# Mutating a minibinder against a HEPN domain protein

The target is a HEPN domain protein from Betaproteobacteria.

Target sequence: MSSPAEFALGLLHRARDDAYVVVQLVPDHAAPDWVIGFHAQQAAEKALKAVLASANVVFPRTHNIAMLLALLRQNGIQPPKQSTLLERLTPFGVAARYDSELDQSFTLDRALTQTEIIAVLEWSEAVLTGVSKPEAESP

Starting binder: MKIKVYLMKDKETGKDYLVTVFPKDDKIYALKTDLEDGDEETYEVDSFEEAEKELKKYSKTLKKFKLN

Computed backbone of the complex, before any changes:
Amino acid sequence: MSSPAEFALGLLHRARDDAYVVVQLVPDHAAPDWVIGFHAQQAAEKALKAVLASANVVFPRTHNIAMLLALLRQNGIQPPKQSTLLERLTPFGVAARYDSELDQSFTLDRALTQTEIIAVLEWSEAVLTGVSKPEAESP
Amino acid sequence: MKIKVYLMKDKETGKDYLVTVFPKDDKIYALKTDLEDGDEETYEVDSFEEAEKELKKYSKTLKKFKLN
């Protein structure tokens, strides 16, 4: 039986695999946006769930990024402010199809997506390892 | 660094998966994700060729994306 910390690190490890795929595919013009968006959504979802798990917060089985961000805030955990941009990834996780259903109705800002995925994973890793920089909050 | 991406329909269950085969740390992995519920697993494969051979064996349909 894994501890909450071990479970959380497992989620983060899987998130990193998804993020690796995103980074490799972003420069590939032949790669469909929906494939990249799907892996980006999985990476973001798992990174947020890893932090929730590390805090012993029960979370539903969901792909809804906005819901996960709200749950973090309800539990006093503040993700990076730009993480609300990740909410645009939710459709890629719930309705992924090879090309015809998402290809023309969703465009992916690849550079922004890659930047935001890297940021949320770095934040998640920092939280899980206890690394923080609270200098702005001096009494 | 080469990645292969497949859209697979499982021969036995009829479920659709996105399978991404990628190199990492001198090993090759397959990341297989159920497209309906997002349930996923990553497992090591012996080679890109063997991974594709196994996917063809167990797929009712297999689409390989033309990448690079």
């Amino acid at each position: 039986m894994s501890s909450p910390a071990e479970f959380a690190l497992g989620l983060l490890h899987r998130a990193r695999d998804d993020a690796y795929v995103v980074v490799q595919l972003v420069p590939d013009h032949a790669a469909p946006d929906w494939v990249i968006g799907f892996h980006a959504q999985q990476a973001a979802e798992k990174a947020l769930k890893a932090v929730l798990a590390s805090a012993n917060v029960v979370f539903p089985r969901t792909h809804n990024i906005a819901m996960l961000l709200a749950l973090l805030r309800q539990n006093g955990i503040q993700p990076p402010k730009q993480s609300t941009l990740l909410e645009r990834l939710t459709p890629f996780g719930v309705a992924a199809r090879y090309d015809s259903e998402l290809d023309q109705s969703f465009t992916l800002d690849r550079a922004l997506t890659q930047t935001e995925i890297i940021a949320v994973l770095e934040w998640s890793e920092a939280v899980l390892t206890g690394v923080s920089k609270p200098e702005a909050e001096s009494p | 660094m080469k990645i292969k991406v497949y859209l697979m329909k499982d021969k036995e269950t009829g479920k659709d998966y996105l399978v991404t085969v990628f190199p990492k740390d001198d090993k090759i992995y397959a990341l297989k994700t159920d497209l309906e519920d997002g349930d996923e697993e990553t497992y090591e494969v012996d080679s890109f060729e063997e991974a594709e051979k196994e996917l063809k064996k167990y797929s009712k349909t297999l689409k390989k994306f033309k990448l690079n």

Every structure and outcome here comes from computation, and no binding has been tested experimentally.

## L7M

Binder L7, in strand 1, has no lasting target contact. What does methionine do here?

Result: The mutation is predicted to be neutral and is not kept. M7 reaches target W34, while binder K63 loses its salt bridge to target D99.

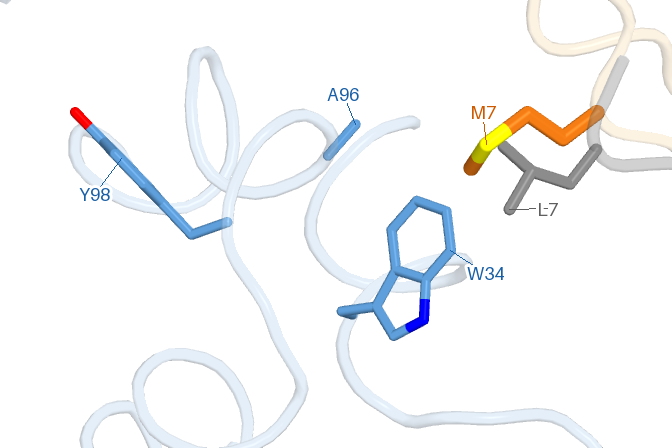
L7M near target W34, A96 and Y98, with the old side chain gray, the new one orange and target residues blue. Only one of the repeated predictions is pictured each time, with dashes for its possible hydrogen bonds; the discussion ignores those that don't recur across predictions.

## L18F/D37Q

Binder L18, in strand 2, rests against target W34 and F38, while loop residue D37 grazes target R61 and H63. How do phenylalanine and glutamine compare?

Result: The score is about level, so the starting binder stays. F18 keeps both aromatic partners and Q37 meets target R61. Position 18 apparently accepts a larger hydrophobe.

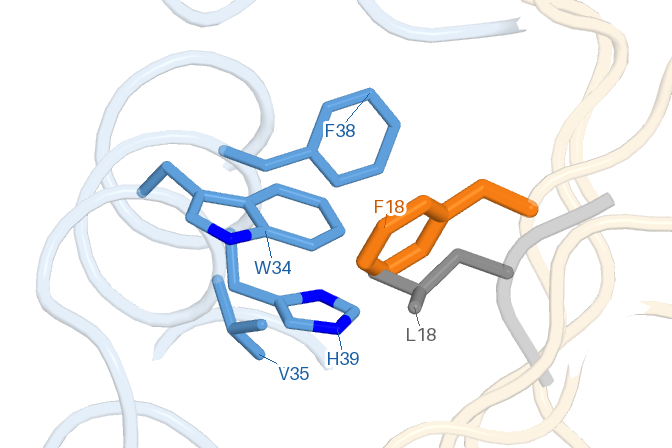
L18F beside target W34, V35, F38 and H39.

## I3D/L31F/F65I

Binder I3 touches target Q24, L31 lies against target D17, D18 and H39, and F65 covers target P32, W34 and V35. What happens when all three change?

Result: The mutant is far inferior by the score and is dropped. It has no reliably modelled placement on the target, so contacts cannot identify the cause.

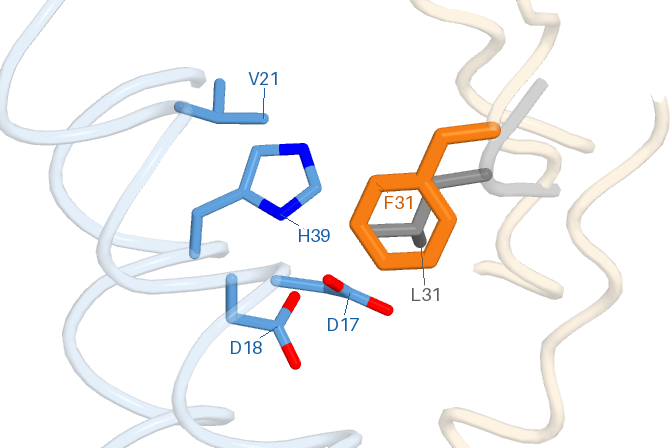
L31F with target D17, D18, V21 and H39.

## K24R/S59A/K60L

Binder K24, in strand 2, forms a salt bridge with target D17, whereas S59 and K60 make no lasting contact. Does changing this trio matter?

Result: The mutant is superior by the score and becomes the working design. R24 keeps the bridge and also lies against target Y20, while A59 and L60 stay off the interface. Arginine's flat, charged end suits an acid beside an aromatic ring, but its contribution is not isolated.

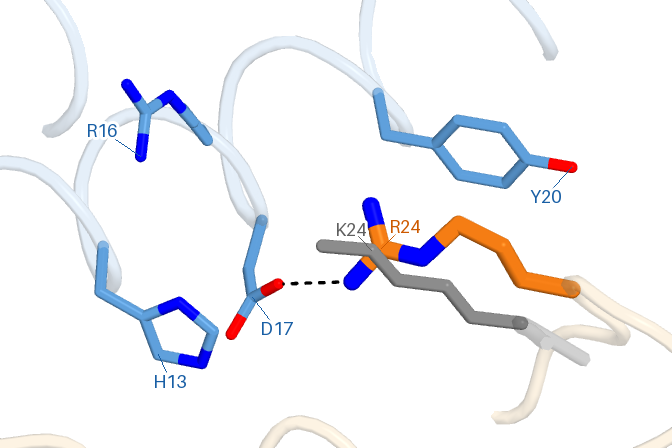
K24R near target H13, R16, D17 and Y20.

## D16N

Binder D16, in strand 2, has no stable target partner. What follows from removing its charge?

Result: The predicted effect is neutral, and D16 stays. N16 finds no partner either, which probably explains the indifference.

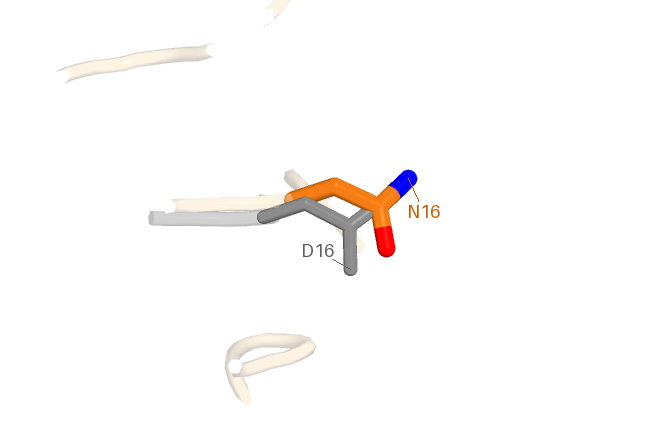
D16N, with no target residue close enough to draw.

## T20F/F22Y/L67N

Binder T20 touches target V21 and hydrogen-bonds to H39. Binder F22 meets target Y20 and V21, and L67 meets target A31. How do these substitutions fare together?

Result: They are predicted to be strongly deleterious and are discarded. F20 contacts target Y20, V21 and Q24 but lacks the hydrogen bond, Y22 loses its contacts, and N67 only skims target D28. The bulky F20 may displace its neighbor, though any of the three could contribute.

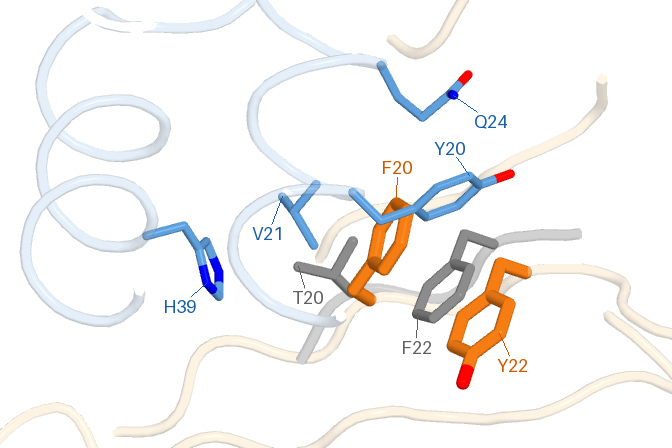
T20F and F22Y with target Y20, V21, Q24 and H39.

## T33S

Binder T33, in strand 3, sits against target F38. What does losing a methyl group do?

Result: The mutation is predicted to be beneficial and joins the working design. S33 still touches target F38, and binder V5 and L18 gain target L25 and V35, respectively, though some contacts elsewhere disappear. The smaller side chain may let the sheet settle more comfortably.

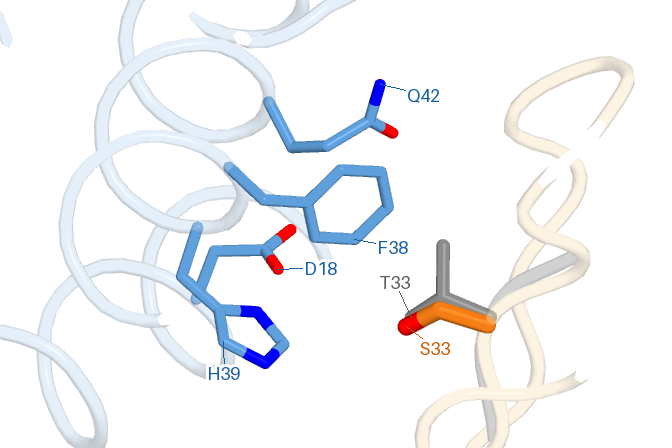
T33S near target D18, F38, H39 and Q42.

## G38A/L67H/N68H

Binder G38 brushes target Q42, K46 and H63. In the binder's tail, L67 touches target D28 and A31, and N68 hydrogen-bonds to D28. How do an alanine and two histidines behave?

Result: By the score, this mutant is far inferior and is set aside. A38 meets target F38, but H67 loses contact and H68 just grazes target A30. Losing the tail's hold is a plausible cause, although G38A may contribute.

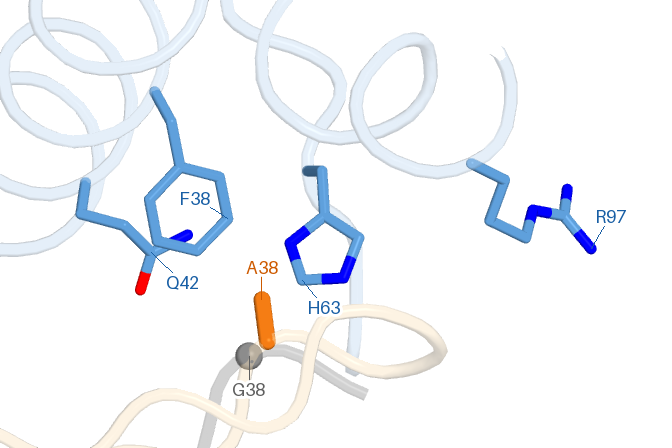
G38A with target F38, Q42, H63 and R97.

## D37S

Binder D37 has only glancing contact with target R61 and H63. Does it matter if serine replaces it?

Result: The change is predicted to be neutral and is not adopted. S37 skims the same residues, suggesting that the charge contributes little.

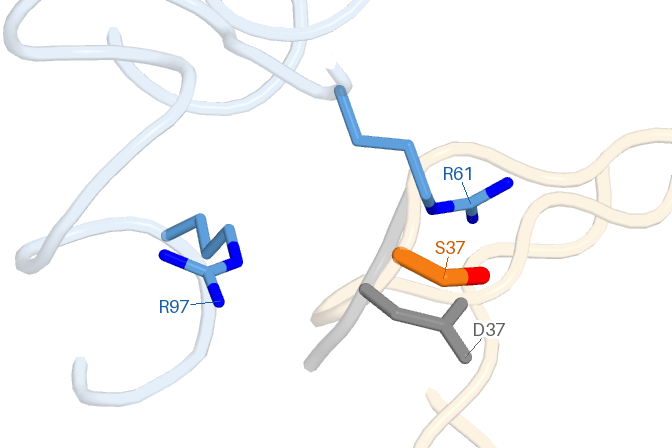
D37S near target R61 and R97.

## E40K

Binder E40, in strand 4, touches target Q42 and forms a salt bridge with K46, but lies near the like-charged target D18. Which charge suits this spot?

Result: Lysine is inferior by the score, so E40 remains. K40 bridges to target D18, touches R14 and hydrogen-bonds to Q42, but now sits near the positive target K46. Pairing with K46 seems to matter more than pairing with D18.

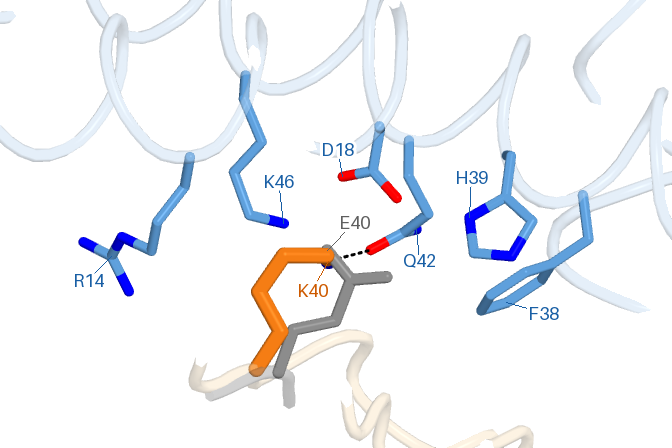
E40K among target R14, D18, F38, H39, Q42 and K46.

## V5A/L67V

Binder V5, in strand 1, contacts target L25, while L67 touches target D28 and A31. What comes of shortening both?

Result: The pair is predicted to be deleterious and is dropped. A5 only brushes target V35, V67 retains just A31, and binder N68 loses a hydrogen bond to target D28. The shorter side chains probably cover this patch less well.

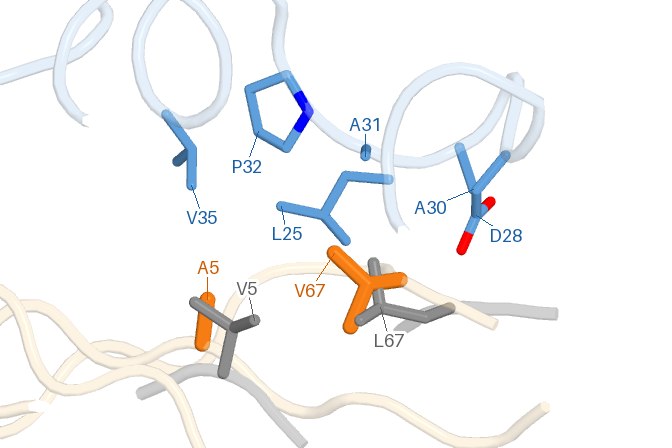
L67V and V5A near target L25, D28, A30, A31, P32 and V35.

## L18S

Binder L18 now nestles among target W34, V35, F38 and H39. How does a small polar residue do there?

Result: Serine is far inferior by the score, and leucine stays. S18 hydrogen-bonds to target H39 but gives up the nonpolar contacts. Since phenylalanine was tolerated, this site appears to need hydrophobic bulk.

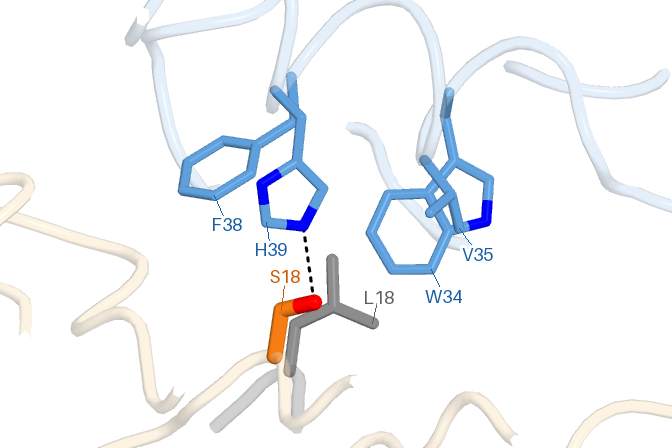
L18S facing target W34, V35, F38 and H39.

## L35R/T42E/L67S

Binder L35 lies against target W34, F38 and R97, T42 hydrogen-bonds to target D17, and L67 touches target D28 and A31. What do two charges and a serine bring?

Result: The prediction is strongly deleterious, leaving the working design unchanged. R35 contacts target A96 instead, E42 puts a negative charge beside target D17, and S67 hardly reaches target L25 and D28. Repulsion and lost nonpolar contact may both count.

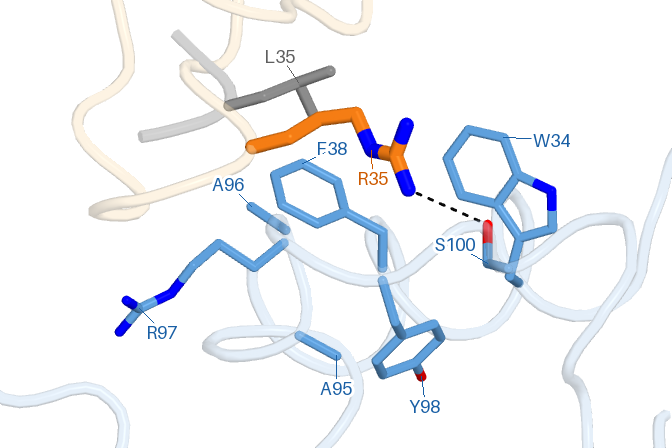
L35R near target W34, F38, A96 and R97.

## T20S/P23L

In the binder's strand 2, T20 touches target V21, and the backbone of P23 hydrogen-bonds to target Y20. What is the effect of serine and leucine?

Result: Superior by the score, this mutant becomes the working design. S20 and L23 preserve both interactions, and binder I3 gains target V21. Removing a methyl group or proline's constraint may ease the strand's fit, but neither is tested alone.

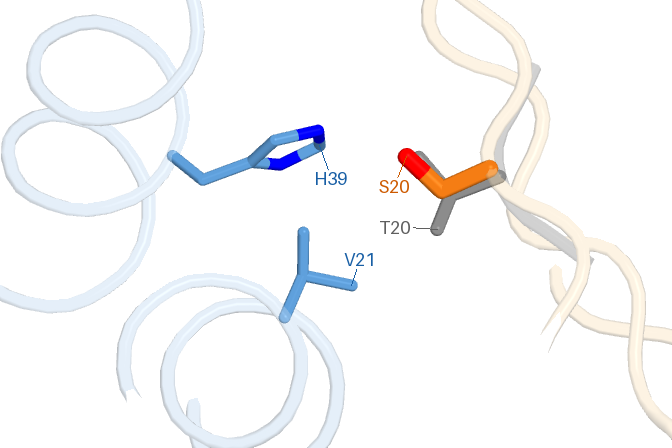
T20S beside target V21 and H39.

## L18V/R24F/L31M

Binder L18 contacts target W34, V35, F38 and H39, R24 engages target D17 and Y20, and L31 meets target D17, D18 and H39. How does this set of hydrophobic replacements perform?

Result: It is predicted to be highly deleterious and is rejected. No dependable bound arrangement emerges, so the cause is uncertain, though valine offers less bulk and phenylalanine cannot form a salt bridge.

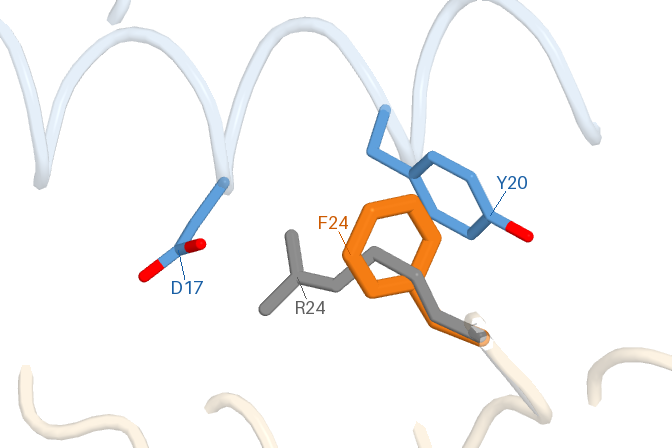
R24F with target D17 and Y20, the mutant being overlaid on the earlier design's pose.

## R24K/D37E

Binder R24 pairs with target D17 and leans on Y20, while D37 grazes target H63. What happens when each is swapped for a residue of the same charge?

Result: The pair is predicted to be neutral and is not carried forward. K24 keeps both contacts, and E37 gains a salt bridge to target R61. Either positive residue seems adequate at 24, which cautions against crediting arginine for the earlier gain.

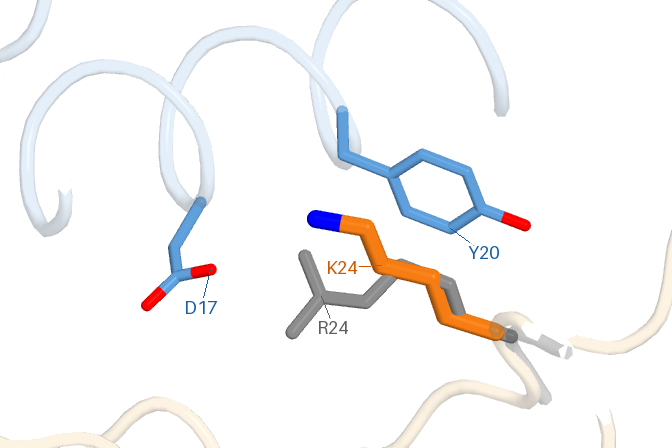
R24K beside target D17 and Y20.

## I3T

Binder I3, in strand 1, touches target V21, Q24 and L25. How does the smaller, more polar threonine compare?

Result: The two are about equal by the score, and I3 stays. T3 retains only target L25, while binder D16 gains a hydrogen bond to target Y98. The lost contacts may be minor or compensated.

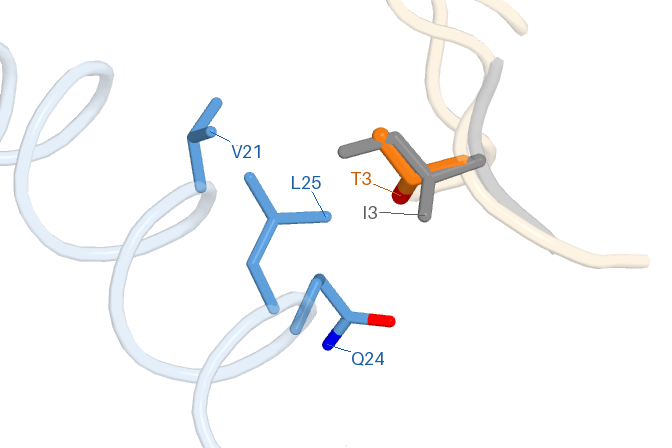
I3T near target V21, Q24 and L25.

## The final design

The best design carries T20S/P23L/K24R/T33S/S59A/K60L. It is far superior to the start by the score, and its interface is predicted with confidence.

Final binder: MKIKVYLMKDKETGKDYLVSVFLRDDKIYALKSDLEDGDEETYEVDSFEEAEKELKKYALTLKKFKLN

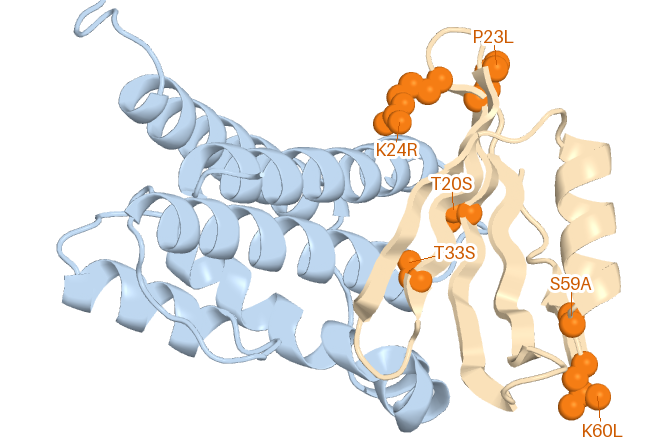
The final complex, with the target pale blue, the binder pale orange and side chains that differ from the start as orange spheres.

## What this target wants

The predictions favor a binder sheet laid against the target's helices, with a sizeable hydrophobe at binder position 18 covering target W34, V35, F38 and H39. Single mutations also support serine over threonine at 33, against target F38, and glutamate over lysine at 40, near target K46.

Evidence from combined mutations is less direct. It favors a small residue at binder position 20, a positive one at 24 for target D17, and keeping the binder's nonpolar V5, F22, L31, L35, F65 and L67. The hydrogen bonds from binder T42 to target D17 and binder N68 to target D28 also look worth preserving.

Binder positions 7, 16 and 37 tolerate the changes tried, and position 3 accepts threonine. The predictions argue against a small polar residue at 18 or a charge reversal at 40 and, more tentatively, against bulk at 20, an acid at 42, or a shorter or polar residue at 67.